# Reading a minibinder's interface with a DUF1018 domain-containing protein

The starting design is a 65-residue minibinder with three helices. It rests on its target, a DUF1018 domain-containing protein, through the end of helix 1, the following loop and one face of helix 2.

Target: MQIKATKSKCYYNRKRNSKRSSWSKSIIRREIVMSKRDSYAVFFALLKRMPGATKEDLVDQWTGGRTSSLKEMTDREYNQMISALRSQVDNLEEKKKARSAVLRQFQLYGIDTTDWDAVDRFCASPRIAGKAFRHLSIAELKTLRVKMLSIRNKAERVDEAKRRLEIAETQTKGQMPS

Starting binder: MPKSKEEILAEIWEEMRRQQGIYPDPSENSLSYFIMRNYLRREARKLGLSEEEFEALFERFLRSQ

In helix 1, the binder's R18 lies against target W116 and Q20 against target P51. In the loop, I22 meets target L92 and N29 hydrogen-bonds to target Q88. Helix 2 lays L31, F34, I35, N38, Y39 and R42 across target G52, A53, D57, L58, Q61, W62 and Q88.

Every structure here is a model, and every verdict on binding comes from a computed assessment of the interface, not from a measurement. Each mutant is made from the current lead, the best design so far, and compared with it. All changes are in the binder.

## Helix 1 and the contacts along helix 2

The R18D mutant ranks worse than the starting design. Arginine lies against target W116 while its backbone hydrogen-bonds to target R99. Aspartate only grazes R99, and the binder shifts position. The short acid probably cannot cover the tryptophan ring as the long arginine does.

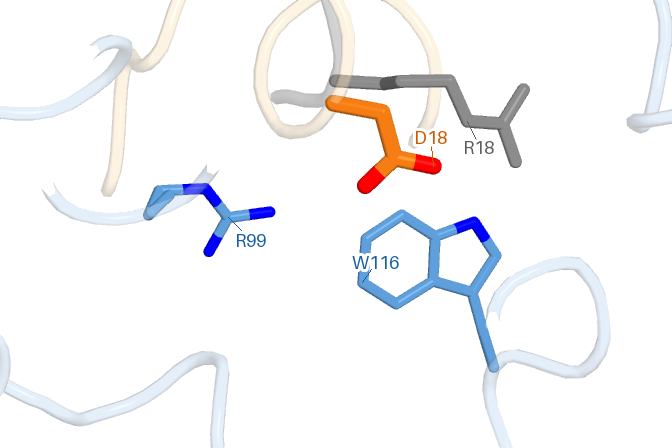
R18D near target R99 and W116, with the old binder laid onto the new pose; in close-ups the old side chain is gray, the new one orange and target residues blue. Only one of the repeated predictions is pictured each time, with dashes for its possible hydrogen bonds; a bond that most other predictions lack is treated as absent in the text.

M16L is predicted to be tolerated, with no gain. Methionine only brushes target P51, and leucine makes no lasting contact, so there seems little to lose at this helix 1 position. The lead is unchanged.

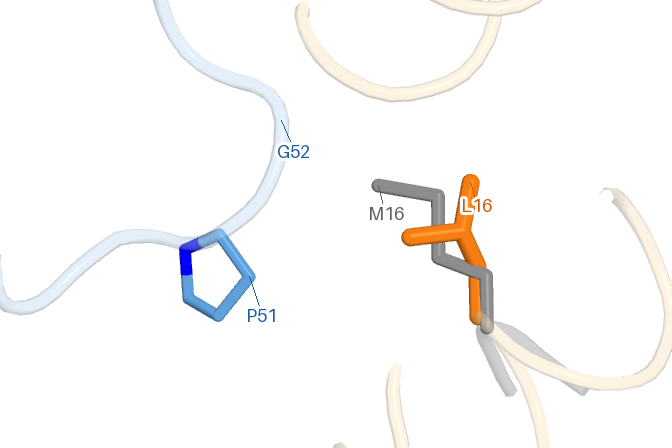
M16L beside target P51 and G52.

Together, R18E and I35V are predicted to bind far worse. The model cannot place this mutant reliably. Glutamate puts an acid where arginine met target W116, while valine shortens the helix 2 side chain that covered target G52 and A53. Either change could be responsible.

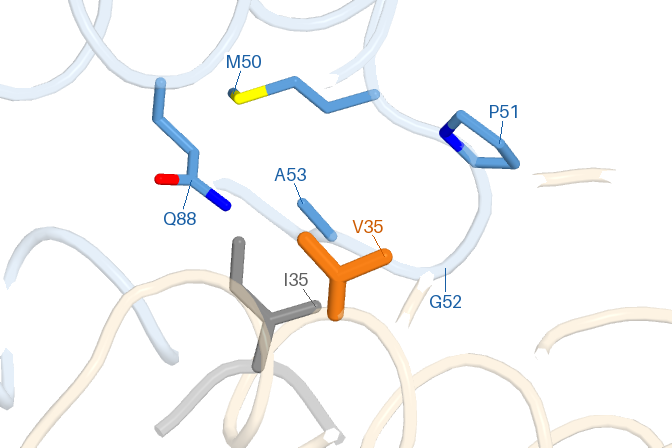
I35V with target M50, P51, G52, A53 and Q88.

The pairing of M16H with R42S also ranks far worse, again without a dependable binding mode. In helix 2, R42 forms a salt bridge with target D57 and a hydrogen bond to the backbone of target G52. Serine lacks both the charge and the reach. Since M16 hardly meets the target, R42S is the likelier cause, though it is not tested alone.

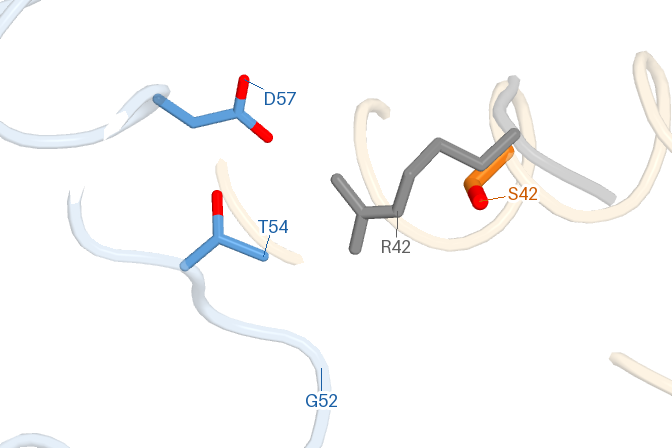
R42S near target G52, T54 and D57, with the mutant laid onto the earlier pose.

## The loop and its flanking helices

Introducing R18W and I22W is expected to reduce affinity. W18 lies against target W116 and F133, but the backbone bond to target R99 is gone. In the loop, W22 keeps isoleucine's contact with target L92, adds target M50 and hydrogen-bonds to the backbone of target P51. New contacts do not guarantee a better rank, and the two tryptophans cannot be judged separately.

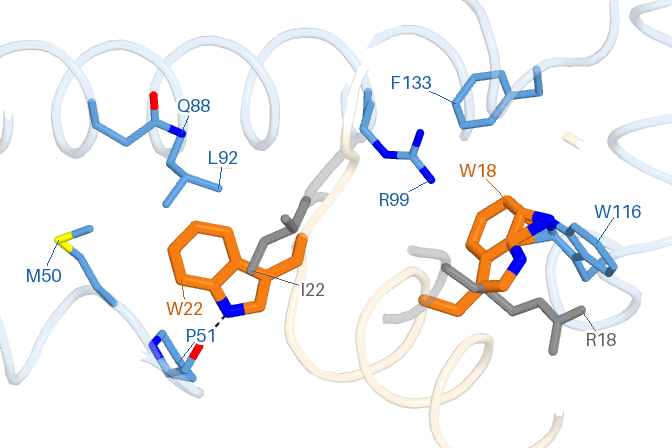
R18W and I22W among target M50, P51, Q88, L92, R99, W116 and F133.

Y23Q ranks worse. This loop tyrosine only skims target K95 and R134, and glutamine only skims target H135. Elsewhere, however, Q20 loses target P51 and I22 loses target L92. The ring may help hold the loop in a shape that presents its neighbors to the target.

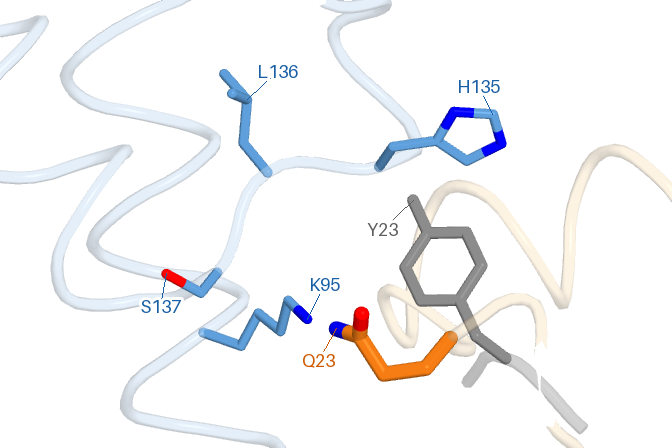
Y23Q near target K95, H135, L136 and S137, with the old binder laid onto the new pose.

The mutant carrying R17I and F34M is predicted to bind better and becomes the current lead. In helix 1, R17 just reached target R134, whereas isoleucine rests against it and makes a backbone hydrogen bond to target R99. In helix 2, F34 touched target D57, L58 and Q61, while methionine keeps only Q61.

The binder also gains a salt bridge from E14 to target R134 and a hydrogen bond from Q20 to target K96, although its R18 now lies near the like-charged R134. Removing a positive charge at 17 plausibly helps beside the target's arginines, but neither change can be credited alone.

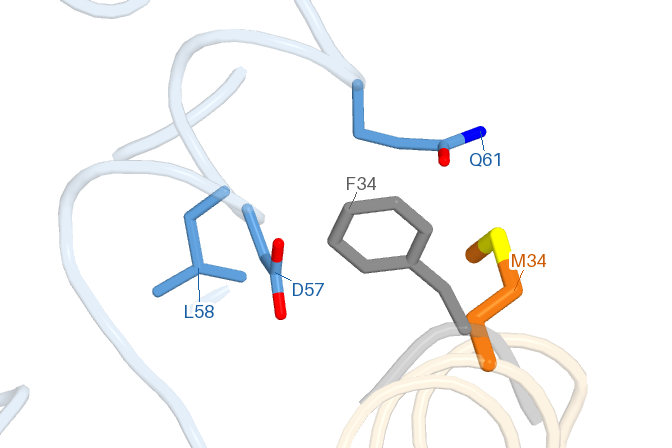
F34M with target D57, L58 and Q61.

## The end of helix 1

R18Y is predicted to stabilize the complex further and is carried forward. In the lead, arginine forms a salt bridge with target D117 but sits close to the positive R134. Tyrosine keeps the contact with target W116 and the backbone bond to R99, settles against R134 and D120, and hydrogen-bonds to D120. A neutral ring with a polar tip seems to suit this mix of aromatic and charged neighbors.

Elsewhere, N38 gains a hydrogen bond to target D57, while the E14 salt bridge and the Q20 hydrogen bond disappear.

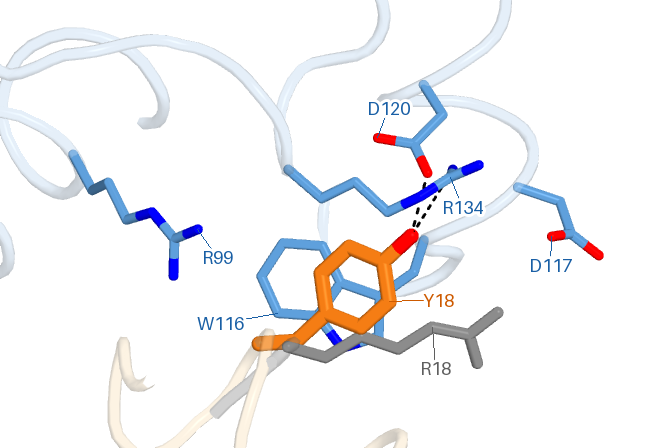
R18Y among target R99, W116, D117, D120 and R134.

Combining Y18F with Q20S is predicted to be damaging. Phenylalanine retains target W116, R134 and the backbone bond to R99, but without a hydroxyl it loses D120. Serine touches target P51 as glutamine did, and E14 regains its salt bridge. The missing hydroxyl is a reasonable explanation, though Q20S may contribute.

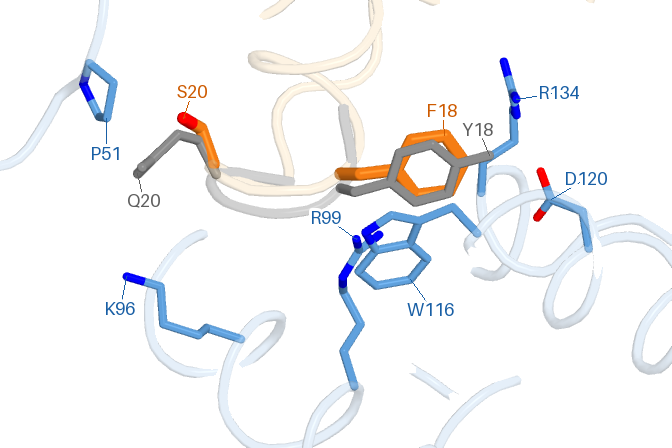
Y18F and Q20S with target P51, K96, R99, W116, D120 and R134.

## The face of helix 2

L31W ranks below the current lead. Leucine sits against target W62 and Q88, and tryptophan extends this to L58, A84 and L85. Q20 recovers its bond to target K96, but the binder's S32 loses a hydrogen bond to Q88. The bulky ring may disturb the fit next door.

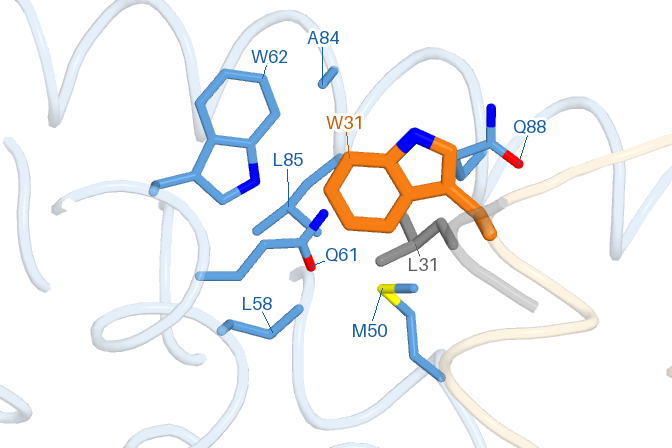
L31W among target M50, L58, Q61, W62, A84, L85 and Q88.

With L31F, the complex is also predicted to be less stable. Phenylalanine keeps target Q88 but trades W62 for M50 and L85, and the binder sits differently. Q20 bonds to target K96 and R42 meets target T54, yet N29 and S32 lose their hydrogen bonds to Q88, and N38 its bond to D57. Here too, a ring appears to unsettle the surrounding polar contacts.

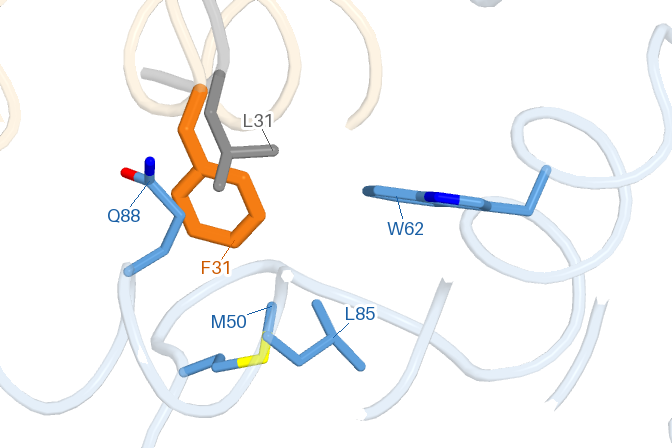
L31F near target M50, W62, L85 and Q88, with the old binder laid onto the new pose.

The double change Q20L and R42L is expected to reduce affinity sharply, and the model finds no convincing placement. Q20 lay against target P51, while R42 bonded to target G52 and D57, which a leucine side chain cannot do. This echoes the mutant containing R42S, but again a second change clouds the attribution.

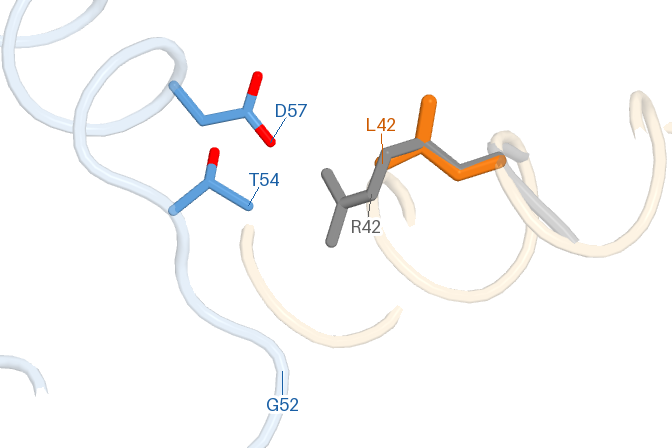
R42L near target G52, T54 and D57, with the mutant laid onto the earlier pose.

L31A ranks far worse, and its position on the target becomes uncertain. A methyl group probably cannot fill the space leucine occupies against target W62 and Q88. Taken with the two aromatic mutants, this suggests a site that needs a nonpolar side chain of intermediate size.

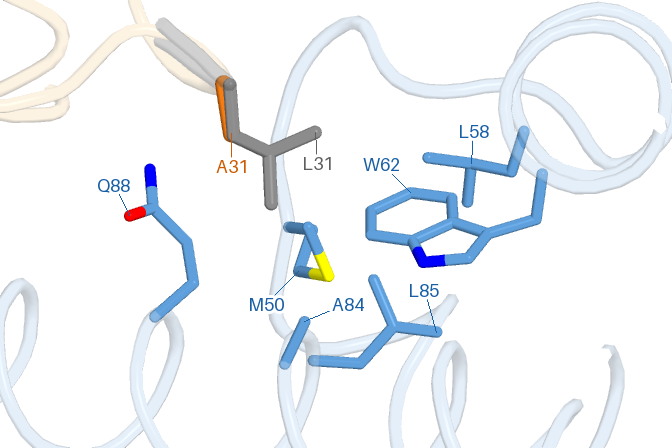
L31A near target M50, L58, W62, A84, L85 and Q88, with the mutant laid onto the earlier pose.

I35H is predicted to be strongly damaging. Isoleucine covers target G52 and A53. Histidine keeps A53, leaves G52 and reaches M50 and L58, while N29 loses its bond to target Q88. A polar ring is probably a poor match for this largely nonpolar patch.

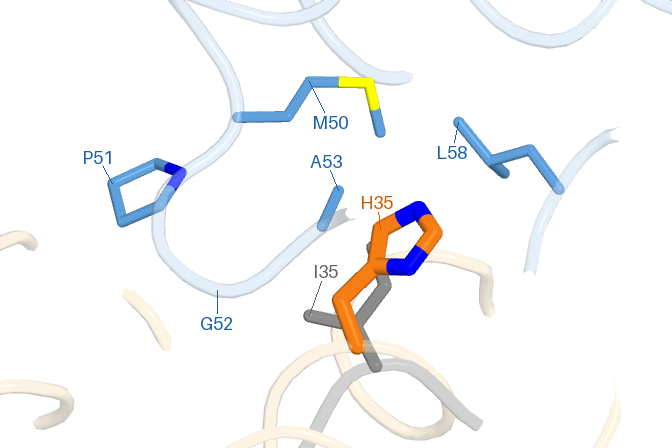
I35H with target M50, P51, G52, A53 and L58.

## The loop and the rim of the interface

I22Y is expected to enhance affinity, and this mutant takes over as the current lead. Like isoleucine, tyrosine rests on target L92, but it also hydrogen-bonds to the backbone of target P51. Its neighbor Y23 moves from target H135 to N91, forming a hydrogen bond there. Q20 regains target K96, while S32 loses its bond to Q88.

Tyrosine seems to combine nonpolar contact with a well-placed donor. Tryptophan reached the same partners in a mutant that ranked worse, but that mutant also carried R18W.

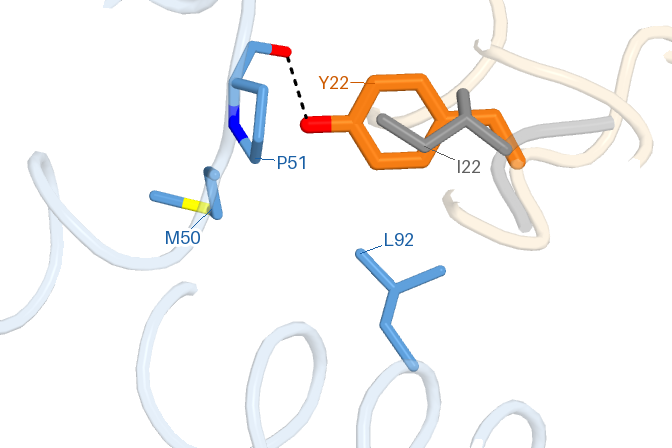
I22Y with target M50, P51 and L92.

S64D leaves the ranking essentially unchanged and is not kept. At this helix 3 position, serine and aspartate both make only glancing contact with target R134, so the added charge probably sits too far away to help.

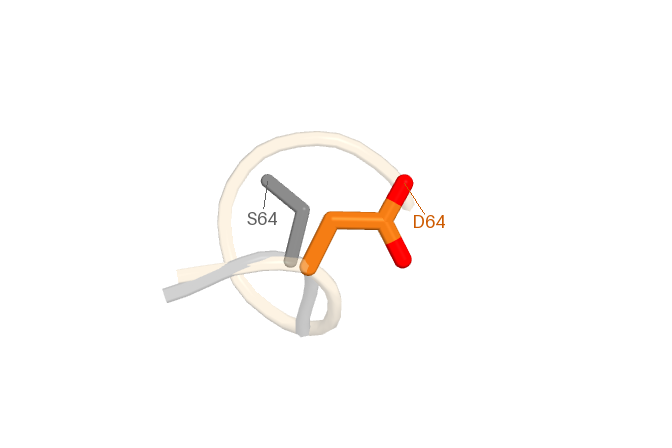
S64D, with no target residue close enough to be drawn.

Q20D is predicted to bind about as well as the lead, which keeps its glutamine. Aspartate still touches target P51 but lacks the hydrogen bond to target K96. Meanwhile, Y22 gains contact with P51 and I35 loses target G52. The K96 bond appears dispensable.

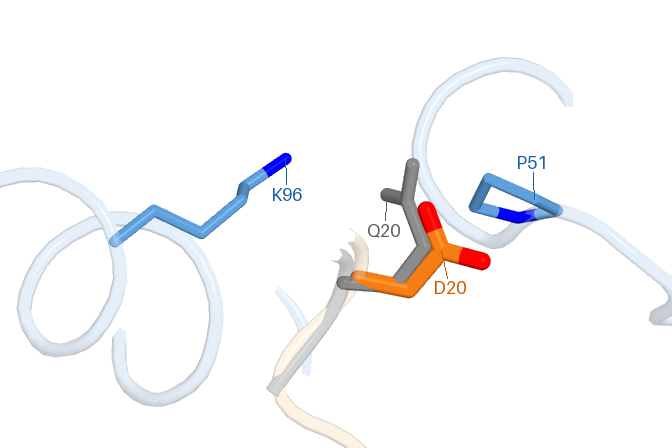
Q20D beside target P51 and K96.

Y22K is predicted to destabilize the complex severely. Lysine gives up target L92 and the P51 backbone bond, and only grazes target K95. The binder moves, making new contacts through Y18, Q20 and Y23, but E14 loses target W116, I17 its bond to R99 and Y18 its bond to D120. A flexible positive side chain probably fits poorly between a leucine and a lysine of the target.

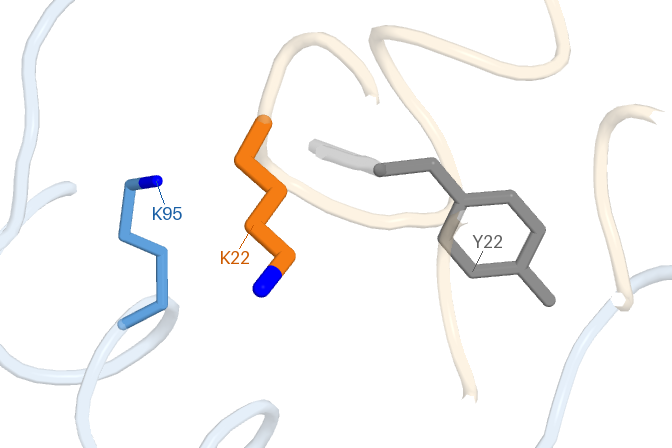
Y22K near target K95, with the old binder laid onto the new pose.

## What this target wants from a binder

The best design overall carries R17I, R18Y, I22Y and F34M. It ranks far better than the start, and its interface is modelled with confidence.

Final binder: MPKSKEEILAEIWEEMIYQQGYYPDPSENSLSYMIMRNYLRREARKLGLSEEEFEALFERFLRSQ

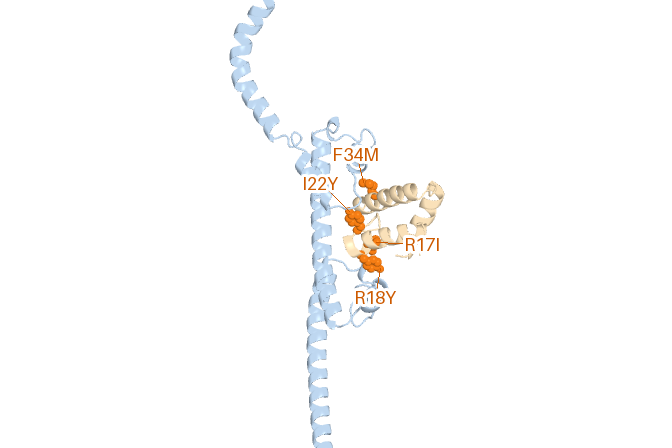
The final complex, with the target pale blue, the binder pale orange and side chains that differ from the start shown as orange spheres.

The predictions favor tyrosines that both cover surface and form hydrogen bonds: binder Y18 against target W116, R134 and D120, Y22 between target L92 and the P51 backbone, and Y23 beside target N91, L92 and K95. They also favor I17 and M34, though only as a tested pair.

Along helix 2, they favor a medium-sized aliphatic residue at 31, with leucine against target W62 and Q88, and isoleucine at 35 over target G52 and A53. Arginine at 42, paired with target D57, looks worth keeping, although that evidence comes from double mutants. N29 and N38 supply hydrogen bonds to target Q88 and D57 but are never varied.

The models argue against an acid at 18, lysine at 22, glutamine at 23, alanine or an aromatic ring at 31, and histidine at 35. Positions 16, 20 and 64 each accept a single change without predicted benefit. Throughout, fitting the local shape and chemistry appears to matter more than touching more of the target.